# Fitting a helical minibinder to a ribosome hibernation factor

How does a small protein cover a surface where aromatic and aliphatic side chains lie among charged ones? It has to bury nonpolar atoms without stranding polar groups away from water. Here the surface belongs to the ribosome hibernation promoting factor of Bacillota, and the binder has 63 residues in three helices.

Target: MKMNYVGKNMEVTDALREVTEKKLSKLDKYFQKDIEGNVTFSTQKNRKIIEVTINLPGTIIRAEESSDDMYASIDKAVDILERQIRKYKTKLQKRYQKGETIRFENIVELTQGKEDHKPKLVRRKRFNLKPMSHEEAILQMELLRHNFFVFLDADTDDVSIVYRRKDGDYGLIEPEIK

Starting binder: SNMTREEFIQMGRDLVEIARQAIEKGWDPMQILALLYILLPMYKDHEEIYNQLASLIKIVESQ

The predicted pose of the binder on its target:
């Protein structure tokens, strides 16, 4: 987790940063790559305010919570962020299940059956791929904890693959479909 | 893209390893097959990677 901690009208103590980072780390289980974002602490009279912004592929999730106890505000923000992550995971899975059928047909190989020698279709491969952007595909890969994801690019109408590179960045493969 | 031949070959080796791990972990076989069938013709001129992809296809399809 790579979070930037800032205090607006208060000091960010090492204890506060450590506790906040520990609590936010429960969100790491949803992603294979370190999540990045910003944490801002502030006070207004008796209110202890936290704002958390997390940068995800193709979206930003945010929570702003306040209470009379900063640690309670942190707990609330973490719970809200986790709920938002689960909502995006469900939304992407629902889109995946409603995808259009894309056909990748193999060259038909003759069956070596004993009954006749007429050519038969031995295999046909059909893949149900949902239209999405490459940013949504990366988010889907992260939430599934996969290292690749095959999808229909909604912008190009072409089949594409996102994958995790060894350097921690993502690769995009846009094969030619004939 | 400005990908070099060495980078293209290394990408193929990395994707073969990704596919092997996906098979071992029991991930969605349709996603694995889609990946493998897309990659196979891209590496038609690289015998090592091509044969590895074809072998993985046979493994997934035998399940």
């Amino acid at each position: 987790m790579k979070m930037n901690y800032v205090g607006k009208n208060m000091e960010v103590t090492d204890a506060l940063r450590e506790v906040t980072e520990k609590k936010l780390s429960k969100l790491d289980k949803y992603f294979q790559k370190d999540i990045e974002g910003n944490v801002t602490f502030s006070t207004q009279k008796n209110r202890k305010i936290i704002e958390v912004t997390i940068n995800l592929p193709g979206t930003i999730i945010r929570a702003e919570e306040s209470s009379d106890d900063m640690y309670a505000s942190i707990d609330k923000a973490v719970d809200i962020l986790e709920r938002q992550i689960r909502k995006y995971k469900t939304k992407l899975q629902k889109r995946y299940q409603k995808g259009e059928t894309i056909r990748f047909e193999n060259i038909v190989e003759l069956t070596q059956g004993k009954e006749d020698h007429k050519p038969k279709l031995v295999r046909r491969k059909r893949f149900n791929l949902k239209p999405m952007s490459h940013e949504e595909a990366i988010l889907q890969m992260e939430l599934l904890r996969h290292n690749f994801f095959v999808f229909l690019d909604a912008d190009t109408d072409d089949v594409s693959i996102v994958y995790r590179r060894k350097d921690g960045d993502y690769g995009l493969i846009e094969p030619e479909i004939k | 893209s400005n990908m070099t031949r060495e980078e293209f070959i290394q990408m193929g080796r990395d994707l073969v390893e990704i596919a092997r791990q996906a098979i071992e972990k029991g991930w969605d076989p349709m996603q694995i097959l889609a990946l493998l069938y897309i990659l196979l013709p891209m590496y038609k001129d690289h015998e090592e990677i091509y044969n590895q992809l074809a072998s993985l296809i046979k493994i997934v399809e035998s399940q």

All structures and outcomes below are computed by a structural model, so they are plausible but have not been measured. Each variant is built on the best design so far, and mutations always refer to the binder.

## Helix 2 and the neighboring face of helix 1

A34V+L39S changes two helix 2 residues: Ala34, which rests against target Phe127 and Val150, and Leu39, which grazes target Ile173. Would this variant outcompete the starting design?

Result: No, it is predicted to lose heavily, and no reliable complex emerges. Valine may crowd a tight space, though the serine could also be responsible.

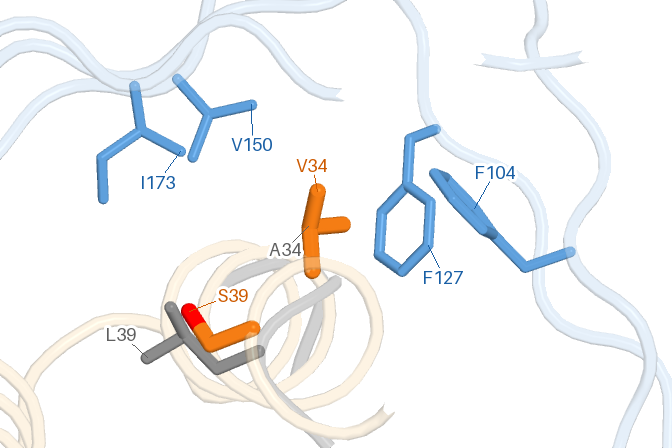
A34V+L39S near target Phe127, Val150 and Ile173, with old side chains gray, new ones orange and target residues blue. Here and below, any dashes link polar atoms that lie close in one sampled model; the discussion ignores those that don't recur across predictions.

In helix 1, Asp14 forms a salt bridge with target Lys166; in helix 2, Met30 lies against target Phe127. Does D14L+M30E impair binding?

Result: No, predicted binding improves, and both mutations are carried forward. Leu14 contacts target Tyr163, Arg165 and Lys166, while Glu30 hydrogen-bonds to the backbone of target Asn128. Arginine and lysine have long hydrocarbon stems that may suit leucine, but either mutation could supply the gain.

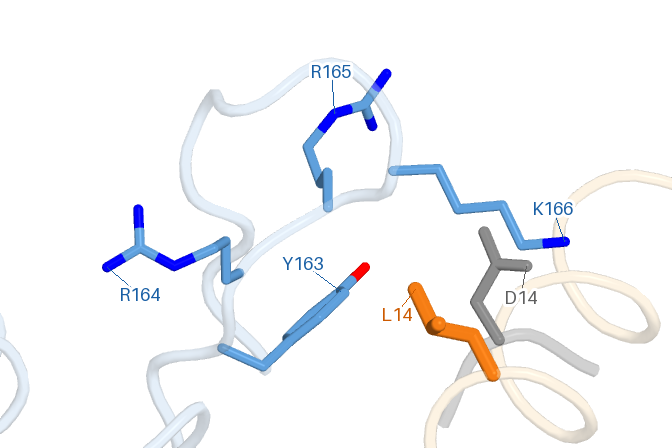
D14L beside target Tyr163, Arg165 and Lys166.

A34W puts tryptophan where the binder's alanine meets target Phe127 and Val150. Does binding rise?

Result: No, it is predicted to fall sharply, leaving no dependable binding mode. Together with the valine variant, this suggests room for little more than a methyl group.

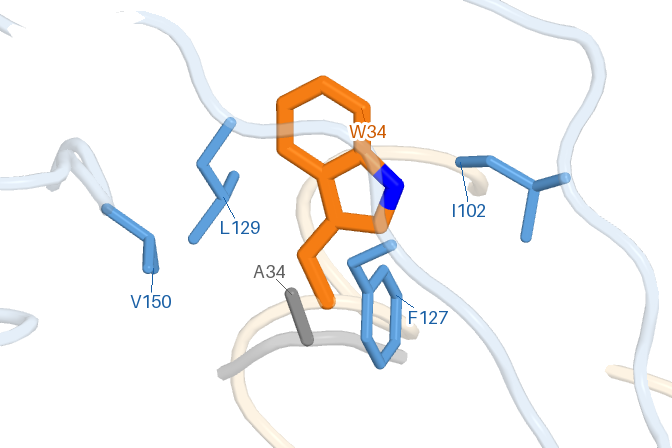
A34W among target Phe127, Leu129 and Val150.

Also on helix 2, Leu35 contacts target Phe148 and Ile161, and Leu40 brushes target Val108. Does L35Y+L40E bind better or worse than the best design so far?

Result: Much worse, by prediction, and the binder cannot be placed with confidence. Burying a bulky phenol or a carboxylate among nonpolar groups could be costly.

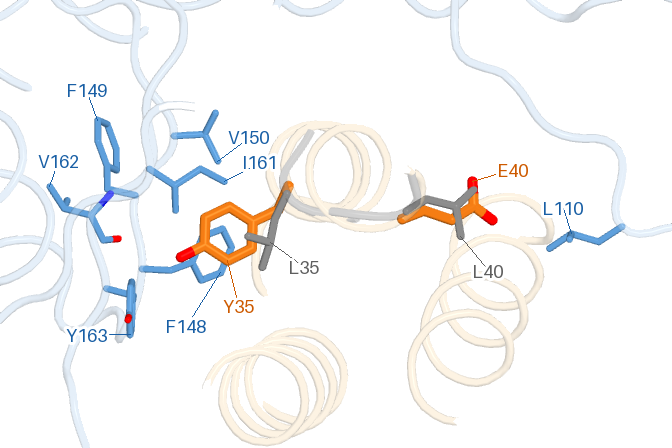
L35Y+L40E overlaid on the earlier design's pose, near target Leu110, Phe148 and Ile161.

## The binder's loop and the helices around it

Asp28, in the loop between helices 1 and 2, hydrogen-bonds to target Tyr96. Would D28I outcompete the best design so far?

Result: No, it is expected to lose by a wide margin. Ile28 touches target Tyr96 and His146, but its side chain cannot hydrogen-bond, and the packing apparently does not compensate.

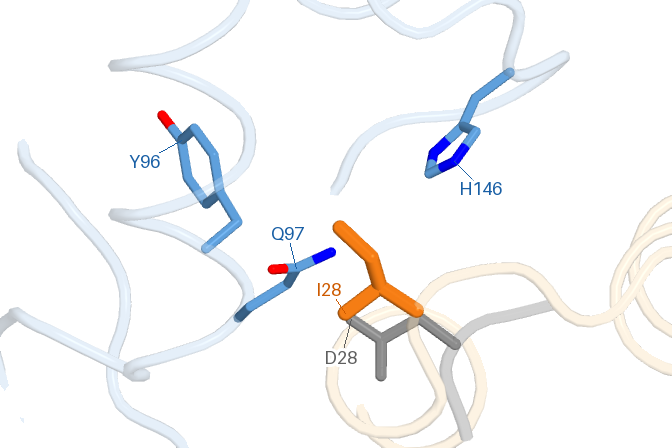
D28I beside target Tyr96, Gln97 and His146.

W27Y+L35W alters the loop's Trp27, which lies against target Arg145 and His146, along with Leu35, the neighbor of target Phe148 and Ile161. Does it impair binding?

Result: Yes, modelled binding is severely impaired, with no convincing complex. Both aromatic replacements at position 35 may be too large, although neither is tested alone.

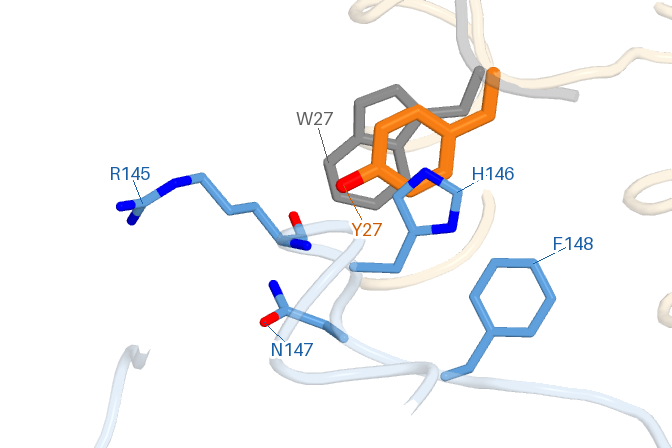
W27Y overlaid on the earlier design's pose, near target Arg145, His146 and Phe148.

On helix 1, Leu14 contacts target Tyr163, Arg165 and Lys166, and Leu15 shares that tyrosine. Does binding rise after L14D+L15W?

Result: No, computed binding drops steeply. Trp15 reaches target Phe148, Ile161, Tyr163 and Ile173, but Asp14 finds no lasting partner and binder Met11 loses target Tyr163 and Ile173. The large ring may gain its contacts at its neighbors' expense.

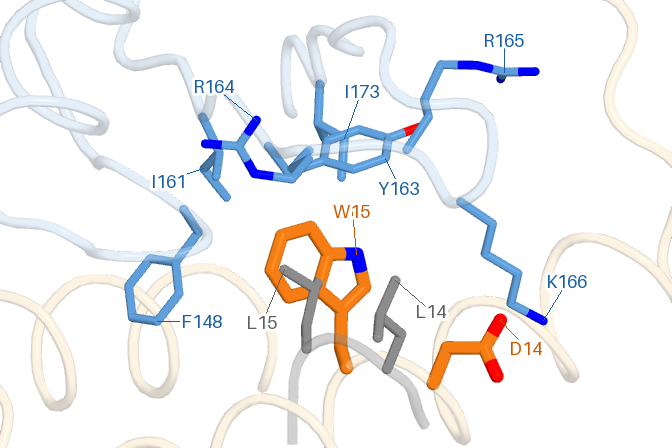
L14D+L15W near target Phe148, Tyr163, Lys166 and Ile173.

W27F places a smaller aromatic group where the loop's tryptophan meets target Arg145 and His146. Is binding better or worse?

Result: Far worse, the model predicts. Phe27 contacts target His146 and Asn147, while binder Leu14 loses target Arg165 and Lys166. Other contacts appear, so the binder may shift, but this does not clearly explain so large a loss.

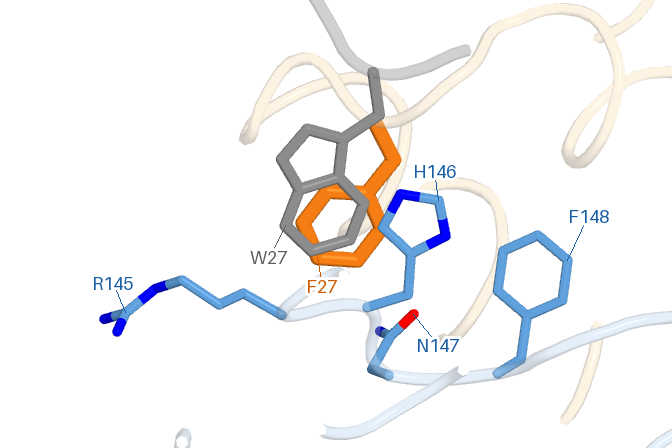
W27F beside target Arg145, His146, Asn147 and Phe148.

D28V+E61Q replaces both the aspartate bonded to target Tyr96 and helix 3's Glu61, which forms salt bridges with target Arg123 and Lys125. Would it outcompete the best design so far?

Result: No, it is predicted to fall far behind, without a trustworthy docked arrangement. Losing the hydrogen bond probably hurts, as with D28I, and neutralizing Glu61 may add to the cost.

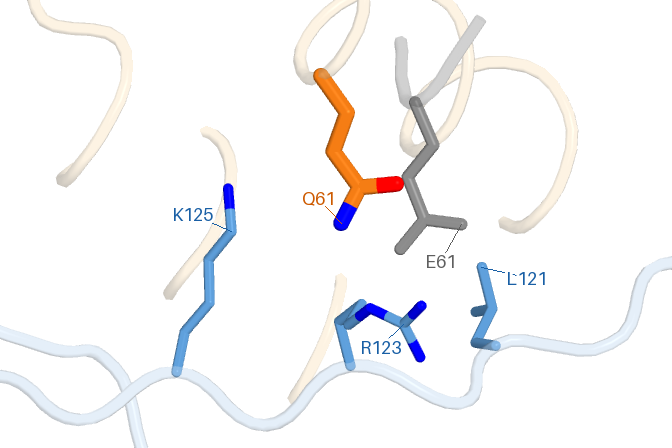
E61Q near target Leu121, Arg123 and Lys125.

## Side-chain shape along helices 1 and 2

L14I swaps the leucine lying against target Tyr163, Arg165 and Lys166 for its isomer. Does this impair binding?

Result: Yes, predicted binding suffers greatly. Ile14 only skims target Tyr163, and binder Met11 loses that residue. Isoleucine branches closer to the backbone, so shape seems to matter here beyond hydrophobicity.

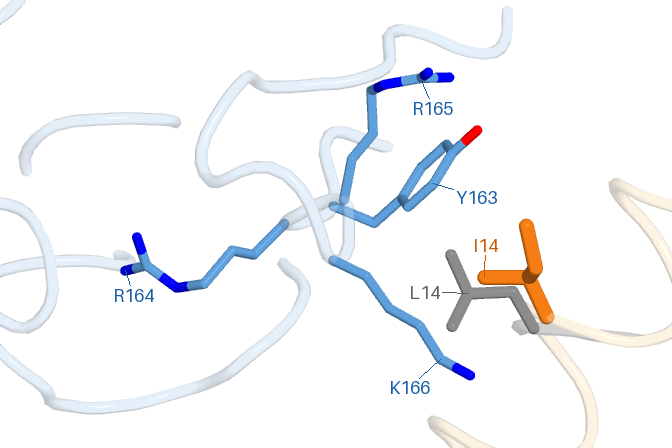
L14I beside target Tyr163, Arg165 and Lys166.

On helix 2, Ile32 makes glancing contact with target Phe148, and Met42 rests on target Ile173. Does binding rise after I32F+M42V?

Result: No, it falls a long way in the prediction, and the binder's position becomes uncertain. Valine may lack methionine's reach, or phenylalanine may not fit.

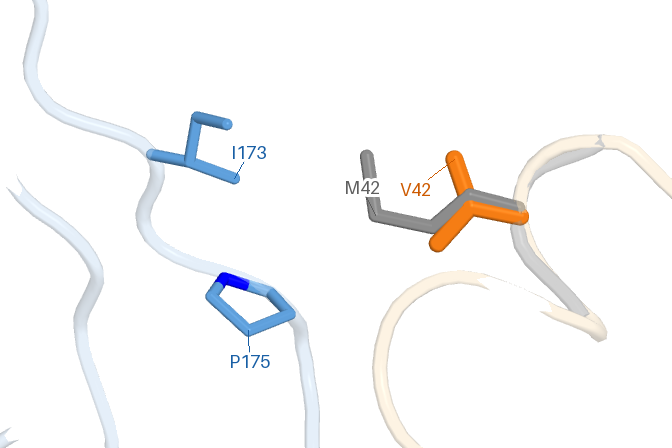
M42V overlaid on the earlier design's pose, near target Ile173 and Pro175.

Tyr37, midway along helix 2, lies against target Lys125 and Phe127. Does Y37D leave binding better or worse?

Result: Predicted binding is much worse, with no well-defined complex. Although aspartate might attract the lysine, it probably cannot replace the broad packing surface of a ring.

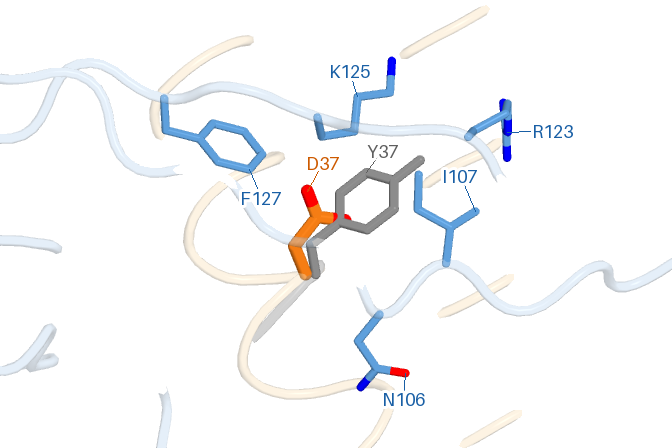
Y37D overlaid on the earlier design's pose, near target Arg123, Lys125 and Phe127.

I32L+Y50A changes the isoleucine at the edge of target Phe148 and helix 3's Tyr50, which has no consistent target contact. Would it outcompete the best design so far?

Result: No, it is expected to lose badly, and no credible binding mode is found. The sparse contacts do not explain this; the binder's own fold may be affected.

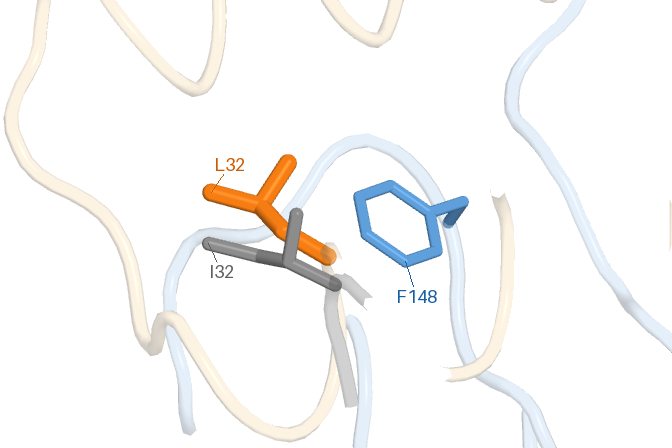
I32L beside target Phe148.

## The polar rim and the center of the interface

Gln21 in helix 1 lightly touches target Asn147, and Lys58 in helix 3 just reaches target Leu110. Does Q21E+K58L impair binding?

Result: No, modelled binding improves, and both mutations are kept. Glu21 hydrogen-bonds to target Asn147, Leu58 grazes target Leu110 and Arg123, and binder Tyr37 gains contact with that arginine. The new bond could help, as could removing a positive charge near the arginine.

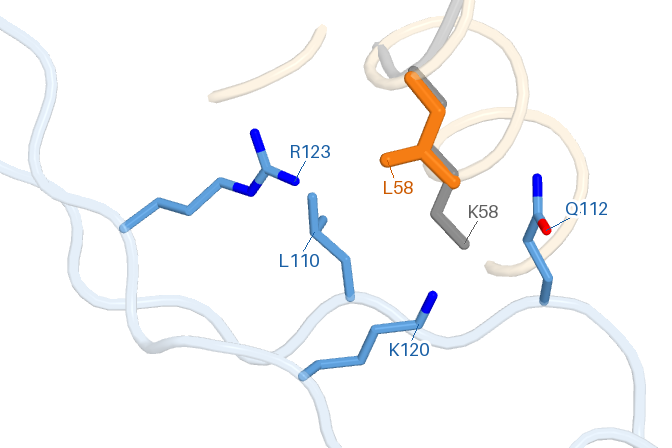
K58L near target Leu110, Gln112, Lys120 and Arg123.

The loop's Trp27 now contacts target Arg145, His146 and Phe148. Does binding rise after W27E?

Result: Yes, it is predicted to rise, making this the best design so far. Glu27 retains only target His146; binder Ile38 gains target Val159, while Glu21 loses its hydrogen bond. These contacts do not readily explain the gain. Glutamate may suit the polar surroundings near target Arg145 better than tryptophan or phenylalanine, though no salt bridge appears.

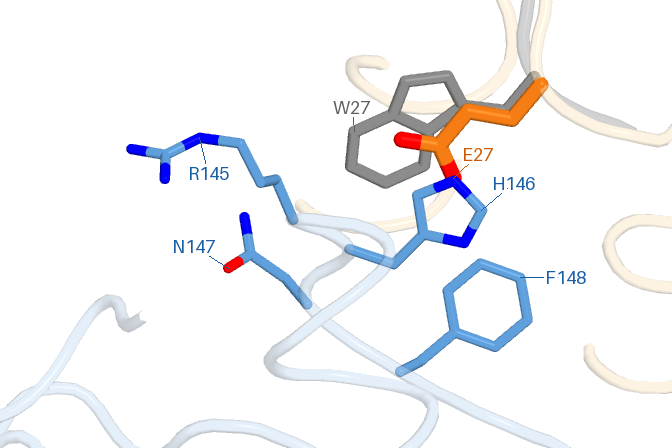
W27E beside target Arg145, His146, Asn147 and Phe148.

On helix 2, Leu33 contacts target Phe127, and Ile38 nestles among target Phe104, Val159, Ile161 and Pro175. Does L33P+I38Q bind better or worse?

Result: Far worse, as computed, with no reliable placement on the target. Proline tends to disrupt helices, and glutamine brings a polar amide into a nonpolar pocket; either could account for the loss.

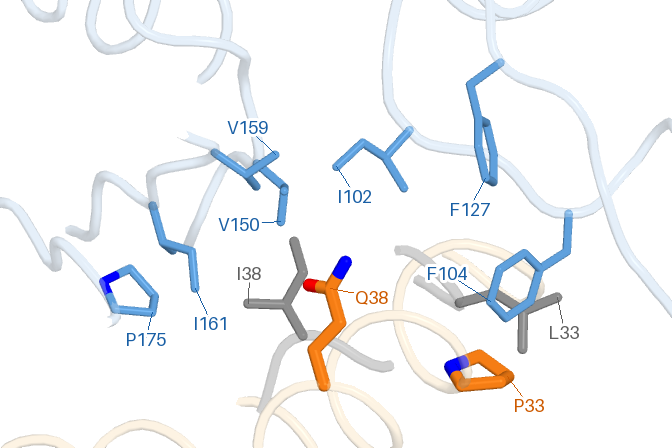
L33P+I38Q near target Phe104, Phe127, Val159, Ile161 and Pro175.

## The whole interface

The best design overall carries D14L+Q21E+W27E+M30E+K58L. It is predicted to bind far better than the starting design, and its interface is modelled with confidence.

Final binder: SNMTREEFIQMGRLLVEIAREAIEKGEDPEQILALLYILLPMYKDHEEIYNQLASLILIVESQ

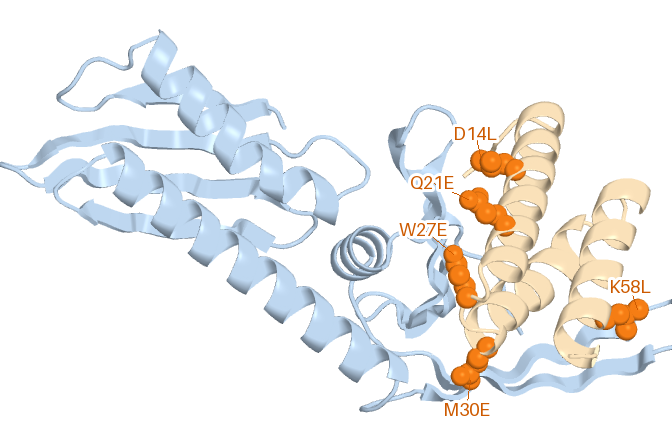
The final complex, with the target pale blue, the binder pale orange and side chains that differ from the start as orange spheres.

The predictions favor a nonpolar center on helix 2: small Ala34 against target Phe127 and Val150, aliphatic Leu35 and Ile38 around target Ile161, and aromatic Tyr37 along target Lys125 and Phe127. From helix 1, Met11, Leu14, Leu15 and Ile18 surround target Tyr163, with leucine strongly preferred to isoleucine at position 14.

Around this center, the favored design offers polar partners. Asp28 hydrogen-bonds to target Tyr96, Glu30 and Gln31 bond to the target's backbone, and Glu61 pairs with target Arg123. At position 27, glutamate fares better than the aromatic residues tried.

The predictions argue against bulk at position 34, a nonpolar residue at 28 and aspartate at 37. Less directly, paired mutations caution against large rings at 15 or 35, replacing Ile32, a polar residue at 38 and proline within helix 2.